# Shaping a nanobody against a pseudouridine synthase domain protein

The target is a pseudouridine synthase RsuA/RluA-like domain-containing protein from Phycisphaerae, and the sequence shown may be a single domain of it. The site consists mostly of strands, with some loops, and mixes nonpolar side chains with charged ones, many of them arginines.

Target sequence: MTTPVANAAVAVEVAYEDPHYLVLNKAGGRVVQPGRGHQDDALLNGLMASPFGPELRKLGARRDFGVIHRLDRDTSGALLVARTVPGYDGLRSAFTERRVEKDYLVLVDPAPSSPSGRVDLPLREVERAGVRLAVPDPAGQPAHTAWRQVAAGPKHAMLACRISTGRLHQIRVHLTEGVGVQIMGDRIYRVDEPPDTSSKAMRLAGPMHLHAWRLGFPHPVTDRPEQHRIEPPPSFLSAMGECGLQPVGAQ

The binder, a nanobody (VHH), starts as: EVQVVESGGGLVQPGGSLRLSCAASGFTFDPDFDSMAWYRQAPGNQHERVAIIMSNGYAHYPDSVKGRFTISRDNAKNTGYLQMNSLKSEDTAVYYCARSTFNFRLLDEYEYWGQGTQVTVSS

The two are predicted to dock like this:
Amino acid sequence: MTTPVANAAVAVEVAYEDPHYLVLNKAGGRVVQPGRGHQDDALLNGLMASPFGPELRKLGARRDFGVIHRLDRDTSGALLVARTVPGYDGLRSAFTERRVEKDYLVLVDPAPSSPSGRVDLPLREVERAGVRLAVPDPAGQPAHTAWRQVAAGPKHAMLACRISTGRLHQIRVHLTEGVGVQIMGDRIYRVDEPPDTSSKAMRLAGPMHLHAWRLGFPHPVTDRPEQHRIEPPPSFLSAMGECGLQPVGAQ
Amino acid sequence: EVQVVESGGGLVQPGGSLRLSCAASGFTFDPDFDSMAWYRQAPGNQHERVAIIMSNGYAHYPDSVKGRFTISRDNAKNTGYLQMNSLKSEDTAVYYCARSTFNFRLLDEYEYWGQGTQVTVSS
Repeated sequence: MTTPVANAAVAVEVAYEDPHYLVLNKAGGRVVQPGRGHQDDALLNGLMASPFGPELRKLGARRDFGVIHRLDRDTSGALLVARTVPGYDGLRSAFTERRVEKDYLVLVDPAPSSPSGRVDLPLREVERAGVRLAVPDPAGQPAHTAWRQVAAGPKHAMLACRISTGRLHQIRVHLTEGVGVQIMGDRIYRVDEPPDTSSKAMRLAGPMHLHAWRLGFPHPVTDRPEQHRIEPPPSFLSAMGECGLQPVGAQ
Repeated sequence: EVQVVESGGGLVQPGGSLRLSCAASGFTFDPDFDSMAWYRQAPGNQHERVAIIMSNGYAHYPDSVKGRFTISRDNAKNTGYLQMNSLKSEDTAVYYCARSTFNFRLLDEYEYWGQGTQVTVSS
């Protein structure tokens, strides 16, 4: 990856600063890294214009300019970025060794019939009609998603999903293929239908109600457990209210 | 009713060992989401976390107990444990088990705490 151009027009919300890493609150609709169709409007372009830009440039392309992991364009929430060599190397090690807990909140249709479950379908990346997708494949990369209902309504539910792997579109594919429910606002992955790779589906904007809610990981230098939490955005909270969700498990 | 009960505390000489237990009832422990931690509190101090085991099996200990304490759990018995070896006088405290689960009303995790079990390390 070439050095990302700085773009101060890209808003960056820093939720937490550590000497070795940042936790960002990524908005839905923003890609993390520059790429096809997003050469200067990625979150990283905004970071390069921030006071952290020099630190990210120092990490360079060898360390992905500090990018540890990614969220899908339409996923909102907690994103981890390294600021130093020890920060990057320690966090990458934690991700590779699956010592990171990533929790998501997600609104689904319909509500699952079970209160909780686990999906362990391996995933493979494919390209169809110029679109990067993930599909279940026994020969694919290991992927693990635990889920539980935390609120339910007549038709919809809110799930908490916990992952230790971060495969492309993992939660989206695991919920549609492994649970038989669709994330509200996901325009690509659909229950009992092929993924929608049409140009219209790929260009449509709008909230996908998948939110990276919490991160847990060992501090890259001290090894202390770190936990960080990003509240769901207003659009997610509004959708919860519109769905008539009630907490699961009596008060 | 959800209950968490610690046991296994007592009086022990320096260099000795104790194994604390944390029994839970009134809910089924979900190994994929629920975490468990042990805290201690000596008189005049705040609670100090001395062990945590995350849902993926990762355990963490502060330097003060690393190498001496081991957290574990037995999901079939809905019970967690803290094995404490090479005990020192500074380990004297009330030890609490905390078990976490989601609470939608609060948009937060809810922790269930036991009443504590006394550990006294004295010659």

Residues are numbered sequentially along each chain, not by an antibody scheme. All structures, and all verdicts on whether binding rises, falls or holds, are computed rather than measured. Each mutant is made from the current lead, initially the starting design, and compared with it.

## A polar contact in CDR2

Weaker or stronger: the binder with Ser55→Asp? Weaker, by prediction, so the mutation is not kept.

Ser55, in the binder's CDR2 loop, hydrogen-bonds to target Glu101 and Arg162. The mutant cannot be placed reliably on the target, so its contacts are unknown. Aspartate could in principle pair with the arginine, but it would also bring a negative charge beside the glutamate, and that repulsion may dominate.

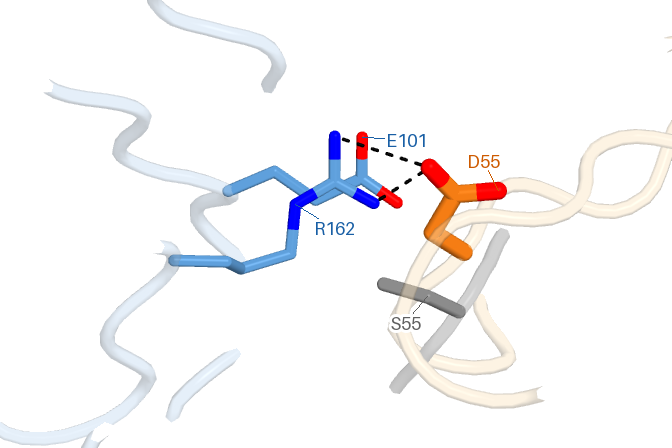
Binder Ser55→Asp, with the old side chain in gray, the new one in orange, and target Glu101 and Arg162 in blue. Dashes in these pictures mark polar contacts in a single prediction; some don't hold up in repeat predictions, and the text doesn't count them.

## The phenylalanines of CDR1 and CDR3

Does Asp32→Gly with Phe102→Ile make a better binder, a worse one or an equivalent one? A worse one is predicted, and the current lead stands.

In CDR1, binder Asp32 forms a salt bridge with target Arg118 and rests against Ala146. In CDR3, binder Phe102 lies on target Val150, Trp213 and Arg214. No dependable complex emerges for the mutant. Glycine cannot make the salt bridge and isoleucine lacks a flat ring, so either mutation could be responsible.

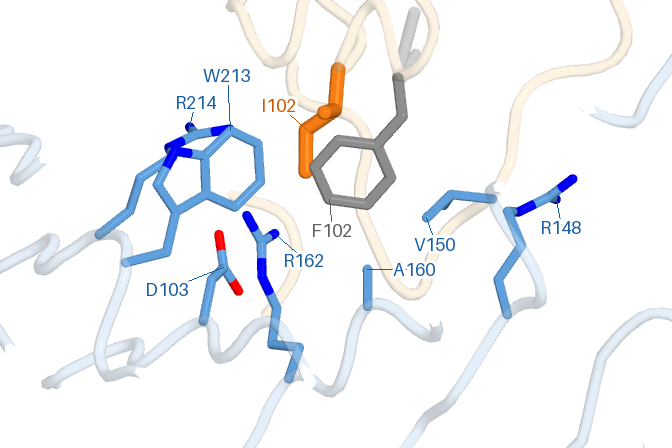
Binder Phe102→Ile, with target residues including Val150, Trp213 and Arg214.

Can Phe33→Ile be regarded as beneficial for engaging the target? No, it is predicted to be highly detrimental, and phenylalanine stays.

Binder Phe33, in CDR1, spans two target strands, touching Ala146, Trp147 and Arg148 on one and Ala160, Cys161 and Arg162 on the other. It also makes a backbone hydrogen bond to that last arginine. The mutant's position is uncertain, but a shorter, branched side chain probably cannot cover this broad patch, despite being hydrophobic.

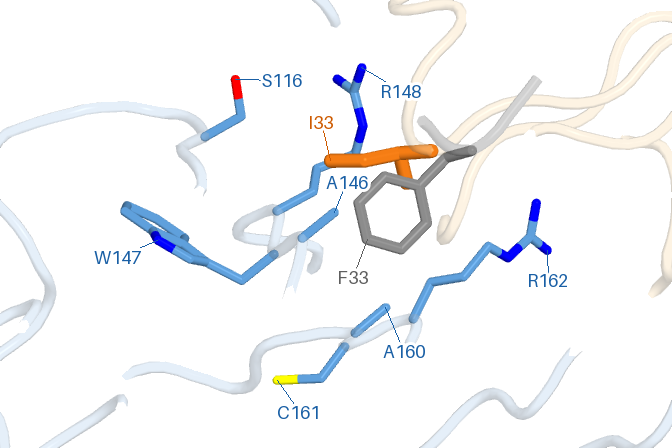
Binder Phe33→Ile, with target Ala146 to Arg148 and Ala160 to Arg162.

Is the Phe104→Tyr mutant going to bind the target worse? No, it is expected to bind about equally, and the current lead is unchanged.

Binder Phe104, in CDR3, sits among nonpolar target residues: Val150, Ala151, Met158, Met240 and Pro247. Tyrosine keeps only Val150 from that group, but leans on target Arg148 and hydrogen-bonds to it. The new polar contact may offset the lost packing.

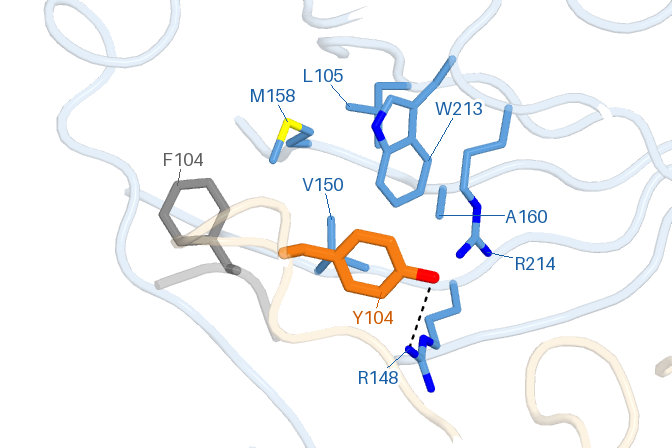
Binder Phe104→Tyr, with target residues including Arg148, Val150 and Met158.

## Packing in CDR2 and CDR3

Are Met54→Phe and Thr101→Glu, taken together, worth making? Probably, yes. A gain in binding is predicted, and this mutant becomes the current lead.

In CDR2, binder Met54 touches target Glu101 and Gly216, whereas phenylalanine touches Glu101 and Pro225. The binder's own residue 101, in CDR3, only grazes target Arg148 as either threonine or glutamate. Elsewhere, binder Leu107 gains contact with target Leu105, and binder Asn56 loses a backbone hydrogen bond to target Glu101. A rigid ring against proline is a plausible benefit, as is an acid near an arginine-rich surface, but the two effects cannot be separated.

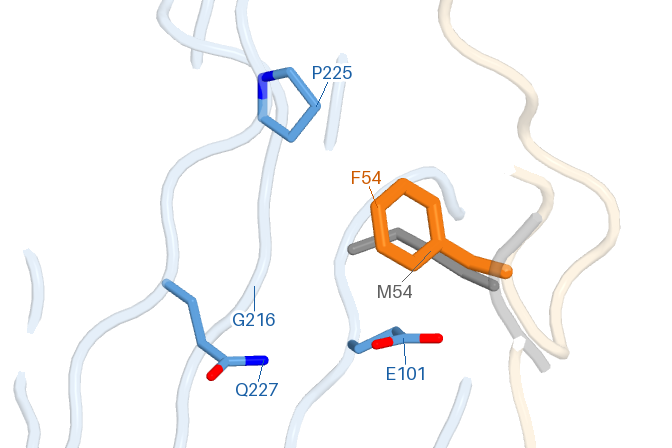
Binder Met54→Phe, with target Glu101, Gly216, Pro225 and Gln227.

Is the binder weaker or stronger with Leu106→Ser? Neither, by prediction, and the mutation is not carried forward.

Neither side chain at this CDR3 position makes lasting contact with the target, which probably explains the tolerance. Neighboring binder Leu107 loses its contact with target Leu105 at no evident cost.

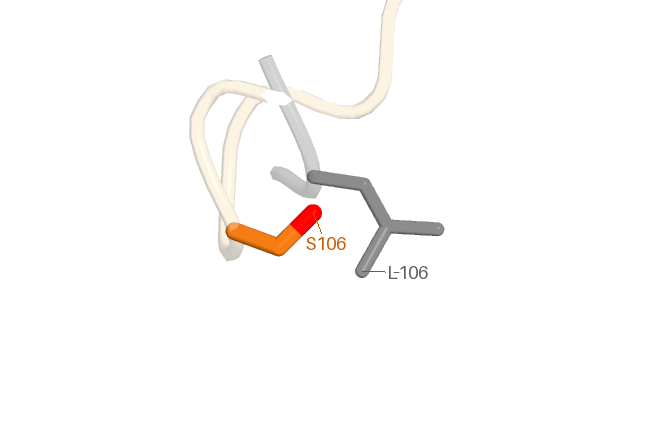
Binder Leu106→Ser, with no target residue near enough to be drawn.

How does Asn56→Tyr with Phe102→Asp compare: better, worse or equivalent? Predicted binding is far worse, so both are dropped.

In the current lead, binder Asn56 in CDR2 only brushes the target stretch from Arg98 to Glu101, while binder Phe102 rests on target Val150 and Trp213. The mutant has no trustworthy bound arrangement. Aspartate would put a charge against a nonpolar patch, and tyrosine might crowd the target loop. Both replacements of Phe102 accompany a loss, though neither is tested alone.

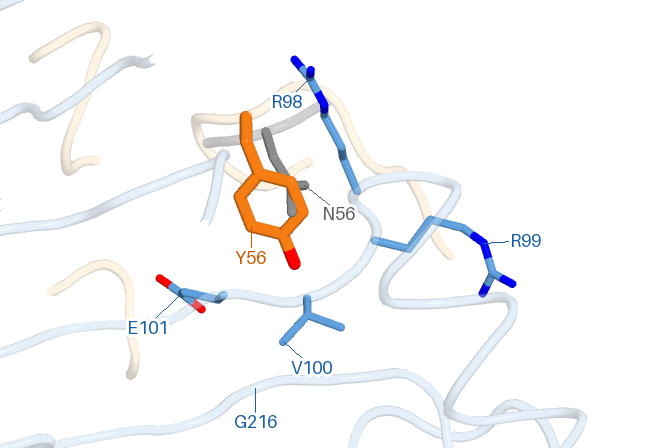
Binder Asn56→Tyr, with target Arg98 to Glu101 and Gly216.

## Charged residues in CDR3 and CDR1

Can Arg105→Asp with Asp108→Glu be counted as beneficial? No, the pair is predicted to harm binding severely and is not kept.

Both lie in CDR3. Binder Arg105 rests against target Pro247, whereas aspartate merely skims Pro247 to Ala250. Binder Asp108 forms a salt bridge with target Arg229, but glutamate finds no stable partner despite having the same charge. Side-chain length may matter at 108, or the charge reversal at 105 may displace the loop.

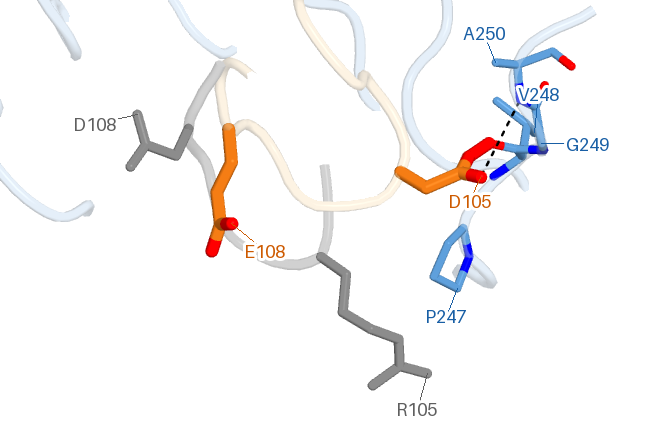
Binder Arg105→Asp and Asp108→Glu near target Pro247 to Ala250, with the old binder overlaid on the new pose.

Will the mutant with Asp32→Asn and Asp108→Pro bind worse? Yes, much worse according to the prediction, and the current lead stands.

Binder Asn32 still touches target Arg118 and Ala146, but trades the Arg118 salt bridge for a hydrogen bond and adds a backbone hydrogen bond to target Arg162. Binder Pro108 loses the bridge to target Arg229. Binder Leu107 also leaves target Leu105 and Trp213, and binder Phe33 leaves target Cys161. Proline's restricted backbone may distort CDR3, although removing negative charge from both loops could matter too.

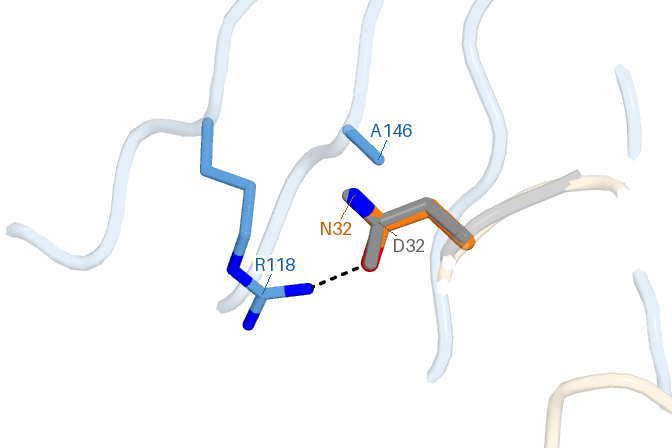
Binder Asp32→Asn, with target Arg118 and Ala146.

## Position 54 and its surroundings

What about Phe54→Trp: is it worth it? Probably, yes. Binding is predicted to improve, and the mutant becomes the current lead.

Tryptophan keeps phenylalanine's contacts with target Glu101 and Pro225 and adds Gly216 and Phe217. Its CDR2 neighbors adjust. Binder Asn56 now lies against target Arg99 and hydrogen-bonds to the backbone of Val100. Binder Tyr58 gains target Pro225 and loses a hydrogen bond to Asp223, though it bonds to that residue's backbone. Binder Ser55 gives up its hydrogen bonds to target Glu101.

This single mutation earns the credit, probably because wider packing by the larger ring outweighs the lost hydrogen bonds.

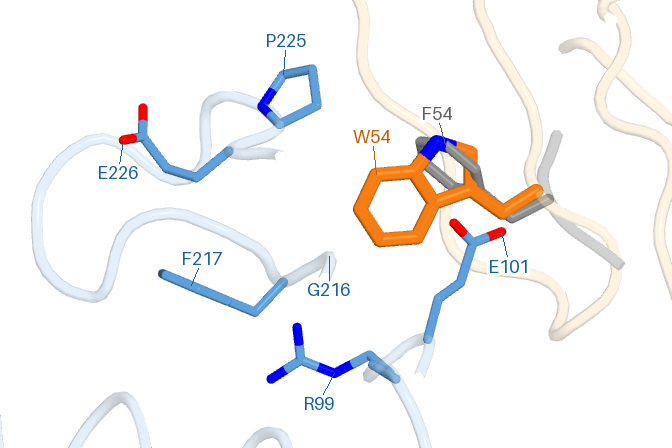
Binder Phe54→Trp, with target residues including Glu101, Gly216, Phe217 and Pro225.

Weaker or stronger: the binder with Trp54→Thr and Phe104→Glu? Much weaker, as computed, so neither is kept.

The small Thr54 reaches only target Glu101, giving up Gly216, Phe217 and Pro225. Binder Phe104 touches target Val150 in the current lead, but glutamate holds on to nothing. Binder Asn56 and Leu107 lose their packing with target Arg99 and Trp213, respectively. New hydrogen bonds, from binder Ser55 to target Glu101 and from binder Asn56 to the backbone of target Arg98, apparently cannot compensate. The loss of either ring, or both, may explain the fall.

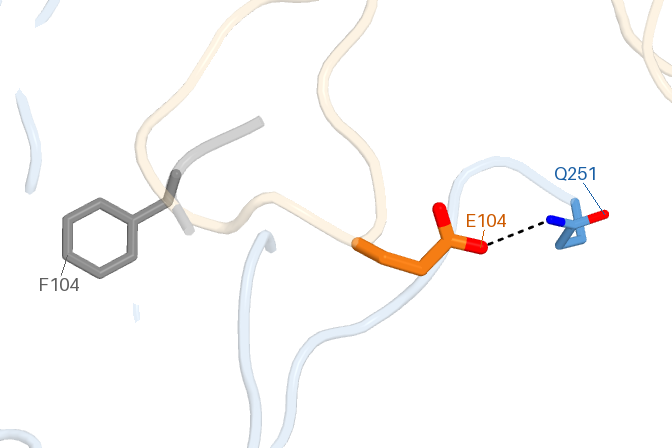
Binder Phe104→Glu and target Gln251, with the old binder overlaid on the new pose.

## Nonpolar contacts across the three loops

Does Phe33→Glu give a better, worse or equivalent binder? A far worse one is predicted, and phenylalanine stays.

Binder Phe33 still covers target Ala146 to Arg148 and Ala160 to Arg162, and the mutant cannot be positioned with confidence. The arginines might seem to invite an acid, but the patch probably needs a nonpolar face against its alanines and the arginines' hydrocarbon stems.

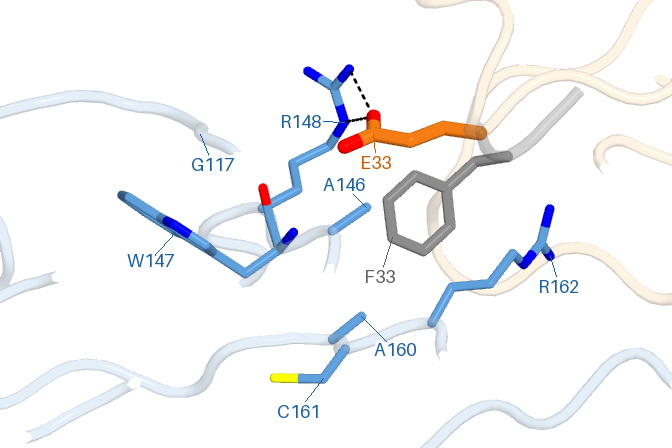
Binder Phe33→Glu, with target residues including Ala146, Arg148, Ala160 and Arg162.

Can Tyr58→Asn with Leu107→Ile be regarded as helpful? No, a large loss of binding is predicted, and both are dropped.

Binder Tyr58 lies against target Pro218 and Pro225 and hydrogen-bonds to the backbone of Asp223, while asparagine touches only target Arg99. Binder Leu107 contacts target Trp213 and Arg229, with a backbone hydrogen bond to the latter, while isoleucine makes no lasting contact. Binder Ser55 regains its bonds to target Glu101, and binder His60 exchanges target Arg224 for Pro218. The cost may come from losing the ring against the prolines, from isoleucine's different branching, or from both.

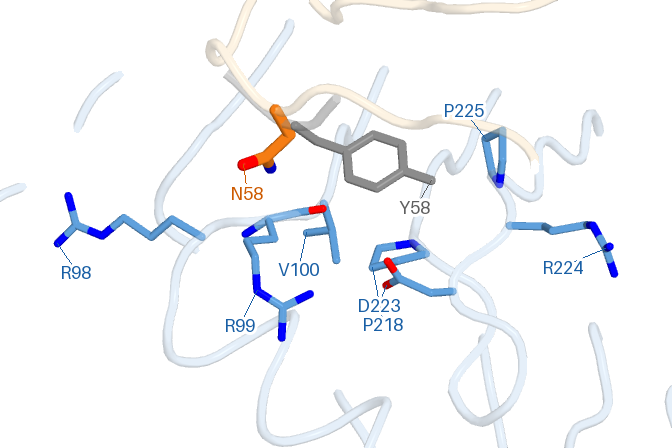
Binder Tyr58→Asn, with target residues including Arg99, Pro218, Asp223 and Pro225.

Is the Phe33→Tyr mutant going to bind worse? Yes, far worse by prediction, so it is not kept.

Tyrosine hydrogen-bonds to the backbone of target Ala160, but of phenylalanine's broad packing only the contact with target Arg162 survives. Binder Asn56 also loses its bond to the backbone of target Val100. The added hydroxyl seems to shift the ring out of a close fit.

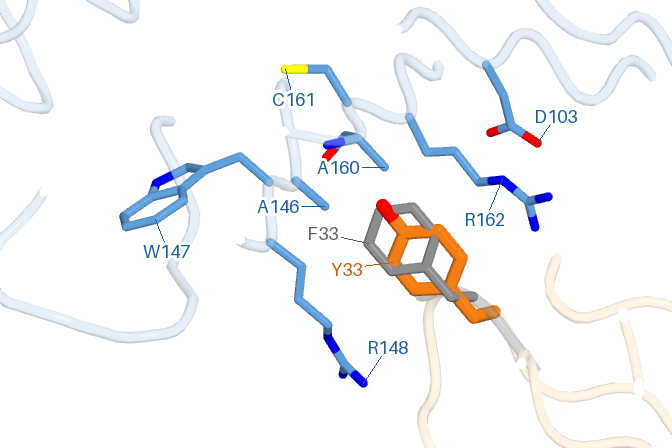
Binder Phe33→Tyr, with target residues including Trp147, Arg148, Ala160 and Arg162.

## The whole interface

The best design carries Met54→Trp, reached through phenylalanine, and Thr101→Glu, whose glutamate now touches target Ala250. It is predicted to bind far better than the starting design, with moderate confidence in the modelled interface.

Final sequence: EVQVVESGGGLVQPGGSLRLSCAASGFTFDPDFDSMAWYRQAPGNQHERVAIIWSNGYAHYPDSVKGRFTISRDNAKNTGYLQMNSLKSEDTAVYYCARSEFNFRLLDEYEYWGQGTQVTVSS

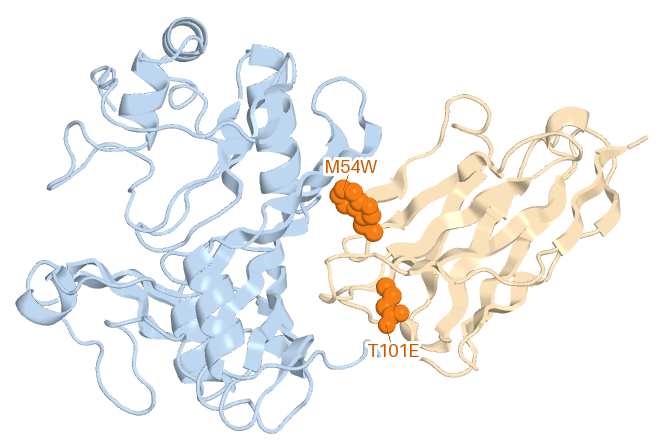
The final complex, with the target pale blue, the binder pale orange and the side chains that differ from the start as orange spheres.

The predictions favor a binder that lays aromatic rings on this site. The clearest cases are phenylalanine at position 33, where isoleucine, glutamate and even tyrosine fare far worse, and a large ring at 54, where tryptophan beats phenylalanine. Position 104 accepts phenylalanine or tyrosine, and 106 tolerates serine. Binder Tyr58, Phe102 and Leu107 also appear worth keeping for their packing, although that evidence comes only from paired mutations.

Around these, acidic residues meet the target's arginines: in the final model, binder Asp30, Asp32 and Glu109 pair with target Arg148, Arg118 and Arg214, respectively, though none is tested alone. Keeping binder Asp108 also looks prudent, even though its salt bridge is absent from that model. The predictions argue against aspartate at binder position 55, against swapping interface rings for small or charged side chains, and against giving up broad packing at position 33 to gain a hydrogen bond.